Scientist: How does a small helical protein grip a surface where hydrophobic side chains lie among charges of both signs? That is the problem posed by this site on a Cupriavidus integrase.

The target sequence is: MSVEVQHELDAALGRIVRIFAKPNRPFRDRRSIAAGEPVAHAGEAAHSDPLQAARERGRLAAAHEWEQPENLSLKDAALYAGRSDRAINQDRQGGRLYALVLPGRERGFRYPSWQFHVDSERLAAVLAPFVAAGASSWVIHNFLHRPQESLEGRTPADWIADAVVPIDVVVRLVEARYRDEQGAA

The starting binder, with 88 residues, is: SSDLLNEEEVAEVLELLQFGLNIFKKYAGLSEELGRRVREFERALERAREAFERFKSGGEEYREKAERIAKKASQKMVLTYIVLKRLS

The predicted pose of the binder on its target:
Amino acid sequence: MSVEVQHELDAALGRIVRIFAKPNRPFRDRRSIAAGEPVAHAGEAAHSDPLQAARERGRLAAAHEWEQPENLSLKDAALYAGRSDRAINQDRQGGRLYALVLPGRERGFRYPSWQFHVDSERLAAVLAPFVAAGASSWVIHNFLHRPQESLEGRTPADWIADAVVPIDVVVRLVEARYRDEQGAA
Amino acid sequence: SSDLLNEEEVAEVLELLQFGLNIFKKYAGLSEELGRRVREFERALERAREAFERFKSGGEEYREKAERIAKKASQKMVLTYIVLKRLS
Repeated sequence: MSVEVQHELDAALGRIVRIFAKPNRPFRDRRSIAAGEPVAHAGEAAHSDPLQAARERGRLAAAHEWEQPENLSLKDAALYAGRSDRAINQDRQGGRLYALVLPGRERGFRYPSWQFHVDSERLAAVLAPFVAAGASSWVIHNFLHRPQESLEGRTPADWIADAVVPIDVVVRLVEARYRDEQGAA
Repeated sequence: SSDLLNEEEVAEVLELLQFGLNIFKKYAGLSEELGRRVREFERALERAREAFERFKSGGEEYREKAERIAKKASQKMVLTYIVLKRLS
């Protein structure tokens, strides 16, 4: 694809974003402010063993998932959602969106695109207990895509996207995951 | 509400989407995935045009839906462009 064609496509998408943004239109913000998240760390063994092989398979699976087109860079997420880079970052930092990073990395956020198709309040309600517990984005992502018997065999992501089903069912599943972590001995 | 796109704004979005689709069709043969994305984008644009016709003929009650479906088509354009950039 030539540089000229790429410039034309960038210009068309840029114009579409400006049309959706409209002058003097306040972006409807979110009232939920989440605390910062803990940083994931990496520890590596120098020799091959069964635990190292399992960790390597996990890193490869994460890299493969991170690379999928539906997991959007910040710039692509902004275009996809019709919002500014800043607004997307603020929602991630505020716990209203989650983004994937490669294991051992602090940058290179990829935003699963399905989040922009659902009611933001429903999504924020499900993310809140994860954020409060300091869960990694991969823990969140894996939960959201795992079928649940209590959700009629559907994934939490599918349930969030279905506006007619009660969101409290998913919120309680997440809360139950962390209820015992309050450490009450 | 006054935050919704008016008829001219939706029409301009559809023209910009059509421009993108016409370009993507030239490259659709580069891979099976890109071909699939181009067809998905084309179908989404068709639905957006249908929703726009209802807005033009049926007025304000269809306005929010026309905007929402046009936005869905714009999202398909973004995904198609991501795939095309990877092949380039």

Colleague: It has to cover the nonpolar patches without stranding charges away from water. Its first and third helices supply most of the contacts. All structures and outcomes here are computed predictions, untested by experiment.

Scientist: Would Phe19Leu + Ser74Ala in the binder help or hurt?

Colleague: Neither, by prediction. Phe19, in the first helix, rests against target Glu8 and Ala12, whereas the smaller leucine only grazes Ala12. Position 74 skims target Ile16 and Phe20 either way. The aromatic ring seems dispensable, and the starting binder remains the parent sequence.

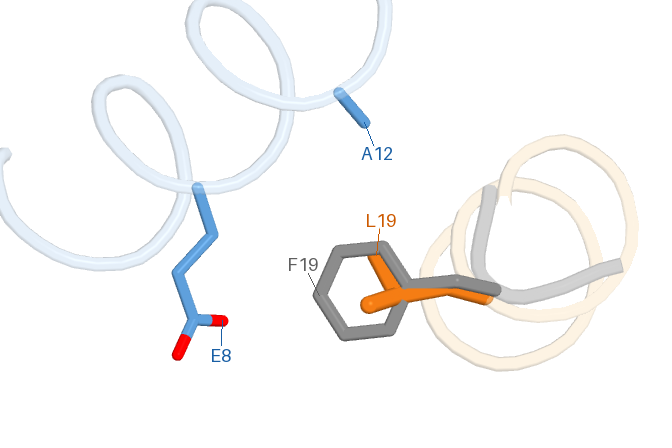
Phe19Leu near target Glu8 and Ala12, with the old side chain gray, the new one orange and target residues blue. In every panel, a dashed line is a polar contact in that particular model; only those that persist from model to model count as bonds in the text.

Scientist: Weaker or stronger with Asp3Gln + Leu4Asp?

Colleague: Neither, as modelled, so the parent sequence stands. In the binder's opening loop, Asp3 has a backbone hydrogen bond with target Arg25, while Gln3 merely brushes target Lys22. Position 4 keeps its backbone bond with Lys22, a kind of contact that need not depend on the side chain.

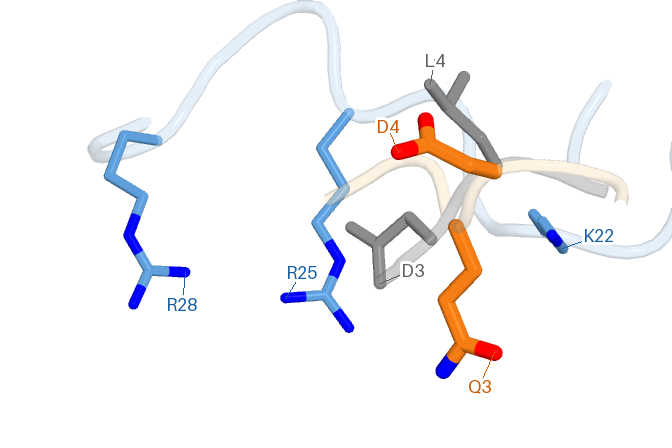
Asp3Gln + Leu4Asp near target Lys22, Arg25 and Arg28.

Scientist: Does Leu5Gln + Tyr27Val hold on as well as before?

Colleague: No, it is predicted to hold less well and is dropped. Binder Leu5 lies against target Ile19, Phe20 and Lys22, and Tyr27 against target Met1. Neither replacement keeps a stable contact, and the opening loop loses backbone bonds to Lys22. Polar glutamine probably suits that greasy patch poorly, though either substitution could be responsible.

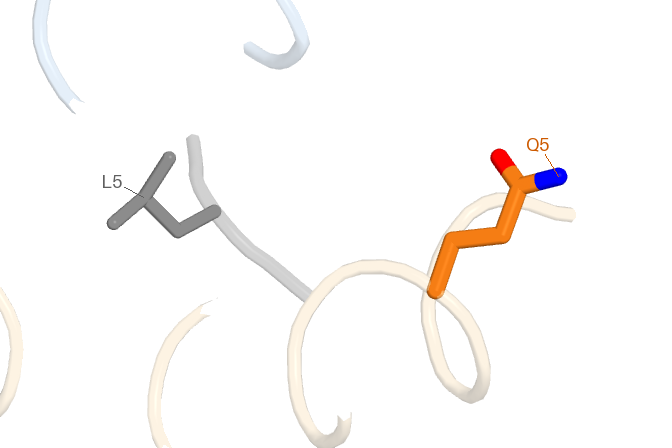
Leu5Gln, with the old binder superimposed on the new pose and no target residue near enough to draw.

Scientist: What verdict would you give Asp3Trp + Ser88Met?

Colleague: Neutral; computed binding is flat, and neither is kept. Trp3 trades the backbone bond with target Arg25 for contact with target Asn24 and Pro26. At the binder's other end, Met88 touches target Met1 as serine does. Extra hydrophobic bulk at the ends apparently buys little.

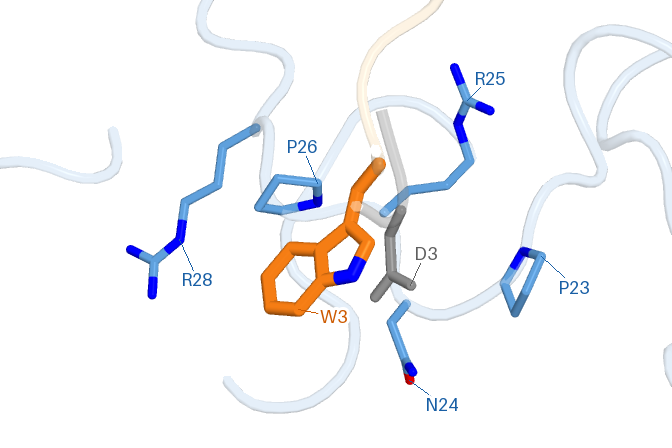
Asp3Trp beside the target loop containing Asn24, Arg25 and Pro26.

Scientist: Should Phe19Arg + Ala70Asn count as gaining binding?

Colleague: No, the prediction is neutral, leaving the parent sequence unchanged. Binder Arg19 gives up the contacts with target Glu8 and Ala12 and forms no lasting salt bridge, although binder Ile23 now reaches Glu8. Position 70 hardly meets target Phe20 before or after. Again, position 19 looks tolerant.

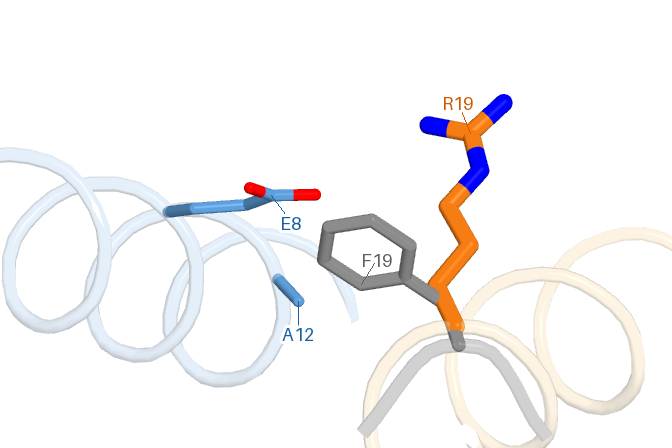
Phe19Arg near target Glu8 and Ala12.

Scientist: Is Glu67Gln affinity-enhancing, affinity-reducing or neutral?

Colleague: Affinity-enhancing in the prediction, and it becomes the parent sequence. Binder Glu67, in the third helix, lies against target Phe20 and forms a salt bridge with target Arg25. Glutamine keeps the former contact and loses the latter. A neutral amide may be cheaper to shield from water beside an aromatic ring. Binder Arg63 also no longer sits near the like charge of target Lys22.

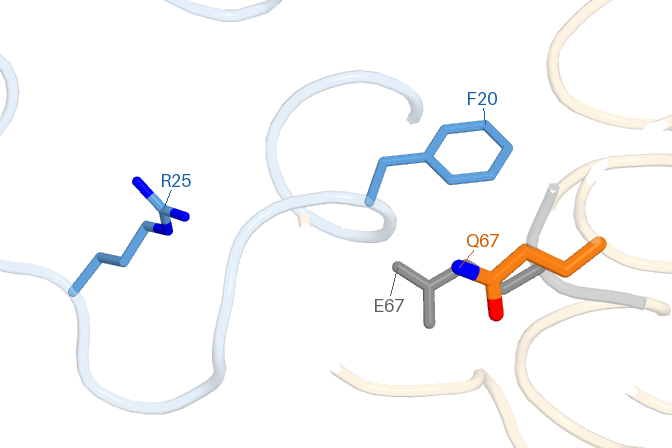
Glu67Gln near target Phe20 and Arg25.

Scientist: Would Gln75Glu help or hurt from there?

Colleague: It is expected to hurt, so it is set aside. Binder Gln75 leans on target Tyr80. Glutamate does too, adding contact and a hydrogen bond with target His117. Those contacts do not explain the loss, though partly burying a charge could carry a cost in this setting.

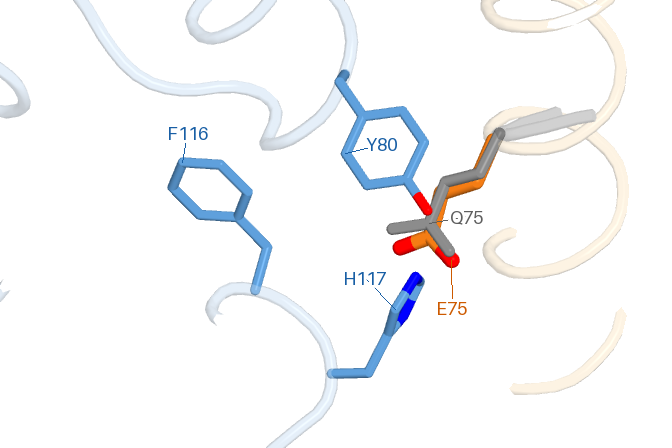
Gln75Glu near target Tyr80, Phe116 and His117.

Scientist: Weaker or stronger with Gln75Tyr + Arg86Tyr?

Colleague: Weaker, by prediction, and neither is retained. Binder position 75 leaves target Tyr80 for Pro69 and Glu70. Position 86 leaves target Pro69 and its hydrogen bond to the target's Glu67 backbone, settling against target Leu79. The binder shifts, losing the salt bridge from its Arg37 to target Glu70. The two rings may not fit the original arrangement.

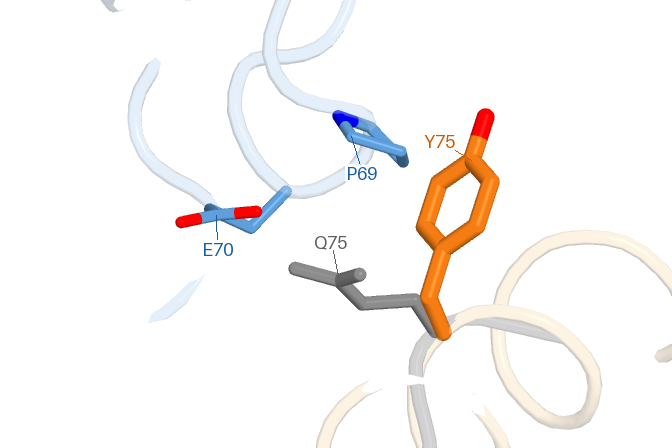
Gln75Tyr near target Pro69 and Glu70, with the old binder superimposed on the new pose.

Scientist: Does Leu16Phe hold on as well as the parent sequence?

Colleague: No, its modelled grip is weaker, so leucine stays. Both side chains reach from the binder's first helix to target Ala12, Arg15 and Ile16. With the same neighbours, the cause is unclear; perhaps a rigid ring fits this helical surface less comfortably.

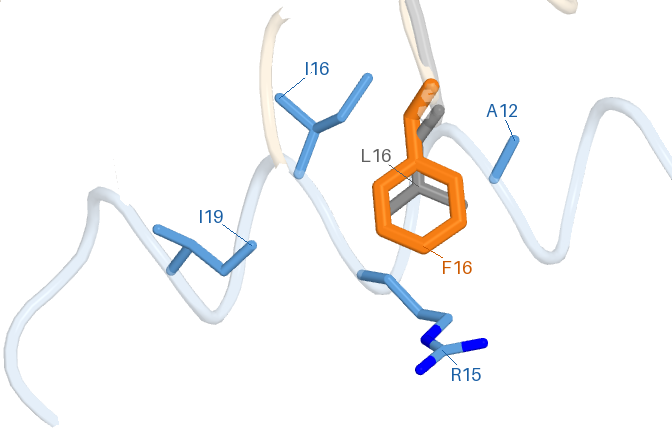
Leu16Phe near target Ala12, Arg15, Ile16 and Ile19.

Scientist: Your verdict on Glu33Val?

Colleague: Unfavourable; predicted binding goes down, and it is discarded. Glu33, in the binder's second helix, only just reaches target Pro69, and valine makes no persistent contact. So small a difference hardly explains the result. Valine's low helix propensity might contribute.

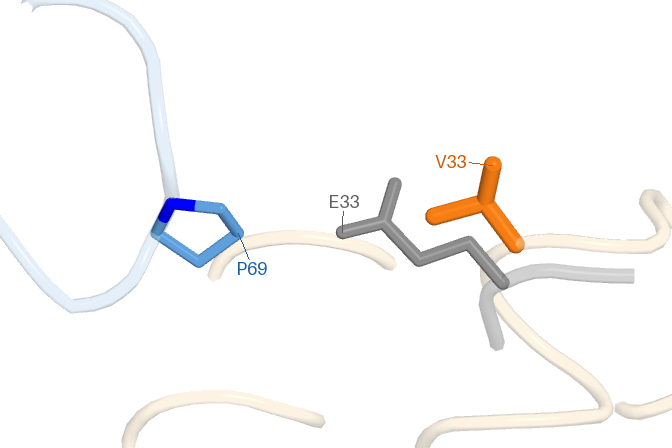
Glu33Val near target Pro69.

Scientist: Is Ile82Val + Arg86Gln a gain-of-binding design?

Colleague: Yes, it gains predicted binding and becomes the parent sequence. Binder Val82 keeps isoleucine's contacts with target Pro69 and Asp76. Gln86 loses contact with Pro69 but preserves the bond to the target's Glu67 backbone, which tyrosine did not, and removes a positive charge near target Arg110. Binder Gln75 also gains a bond to the target's Tyr80 backbone, while the Arg37 salt bridge disappears. Relief of repulsion is plausible, but the two substitutions are not separated.

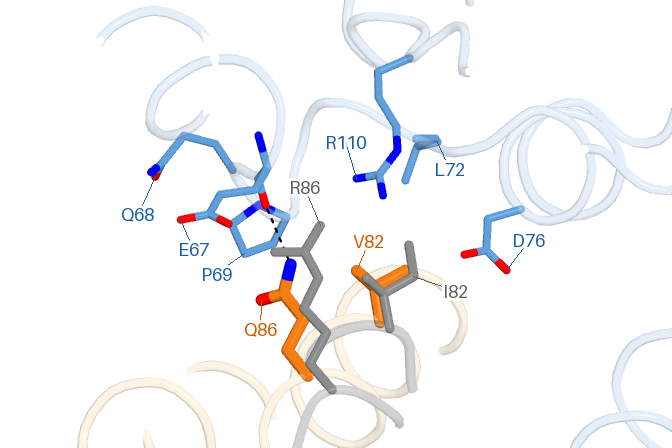
Ile82Val + Arg86Gln near target Glu67, Pro69, Asp76 and Arg110.

Scientist: How would you classify Glu12Leu?

Colleague: Neutral for computed affinity, so it is not adopted. Binder Leu12 keeps glutamate's contact with target Ile19 but cannot form its salt bridge to target Arg15. Meanwhile, binder Arg37 pairs with target Glu70 again, which may compensate.

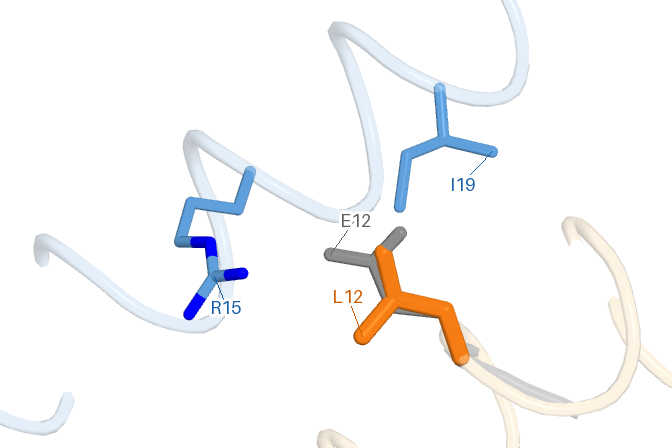
Glu12Leu near target Arg15 and Ile19.

Scientist: Would Tyr27Arg help or hurt?

Colleague: Neither, really, in the prediction, and tyrosine stays. Binder Arg27 abandons target Met1 and just brushes target Val5. The Met1 contact looks optional, which points toward Leu5Gln as the likelier cause of the earlier paired loss.

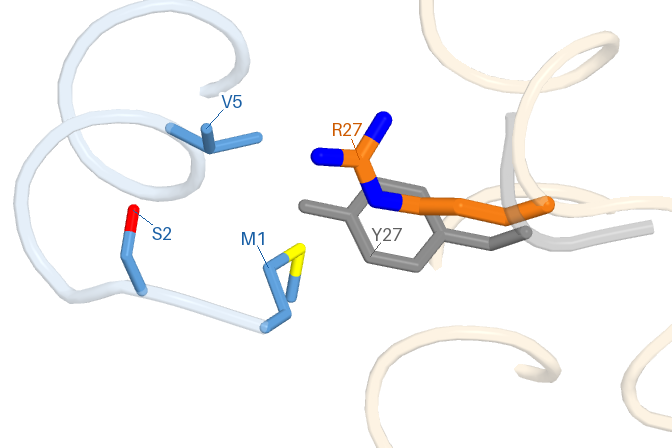
Tyr27Arg near target Met1, Ser2 and Val5.

Scientist: Weaker or stronger with Gln75Glu + Lys85Arg?

Colleague: Stronger, as modelled, making this the parent sequence. Binder Glu75 stays against target Tyr80 but loses glutamine's hydrogen bond to that residue's backbone. Binder Lys71 now bonds there instead of to target Ala81. Arg85 keeps lysine's salt bridge with target Asp76, and the one from binder Arg37 to target Glu70 returns. Gln75Glu alone was unfavourable earlier, so arginine may be helping, but positions 82 and 86 have also changed since then.

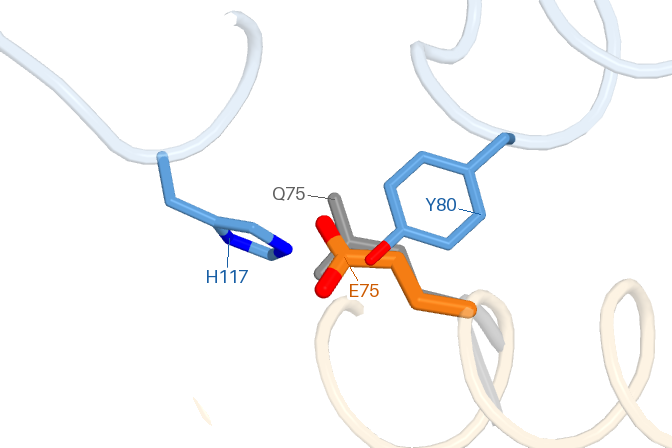
Gln75Glu near target Tyr80 and His117.

Scientist: Does Tyr27Asn + Lys71Pro hold on as well as before?

Colleague: No, it is predicted to hold far less well and is rejected. Binder Asn27 loses target Met1. Pro71 still touches target Phe20 but lacks lysine's contact with target Ala81 and its bond to the Tyr80 backbone. The binder shifts, pulling its Gln67 off Phe20 and its Glu75 off Tyr80. Proline has no backbone amide hydrogen and may distort the third helix. It is the likelier culprit, given the tolerance of Arg27, though it is not tested alone.

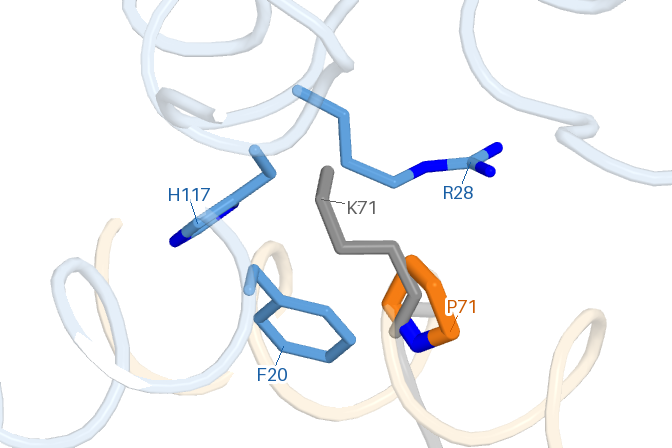
Lys71Pro near target Phe20, Arg28 and His117, with the old binder superimposed on the new pose.

Scientist: Which design comes out best overall?

Colleague: The one carrying Glu67Gln + Gln75Glu + Ile82Val + Lys85Arg + Arg86Gln, all in the third helix. It is predicted to bind far better than the starting binder, with a confidently modelled interface.

Its sequence is: SSDLLNEEEVAEVLELLQFGLNIFKKYAGLSEELGRRVREFERALERAREAFERFKSGGEEYREKAQRIAKKASEKMVLTYVVLRQLS

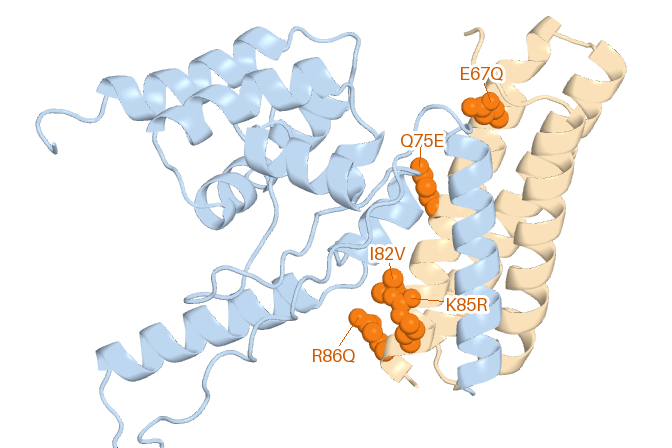
The final complex, with the target pale blue, the binder pale orange and side chains that differ from the start as orange spheres.

Scientist: So what does this target want from a binder?

Colleague: The predictions favour aliphatic side chains at binder positions 5, 13, 16 and 17, covering the target around Ile16, Ile19 and Phe20. Binder Met77, Val78 and Val82 extend that cover to target Leu13, Tyr80 and Pro69, while binder Tyr81 combines packing with hydrogen bonds to target Asp10 and the Gln6 backbone. Many of these are never varied, so their roles are inferred from contacts.

Around that core, the predictions favour neutral glutamine at binder positions 67 and 86, Lys71 reaching the target's Tyr80 backbone, and Arg85 facing target Asp76. Glu75 is favoured only in the company of the other substitutions. Binder positions 3, 12 and 19 look tolerant. The choices to avoid are Phe16 and Val33 and, on evidence from paired substitutions, a polar residue at 5, tyrosines at 75 and 86 together, and proline within the third helix.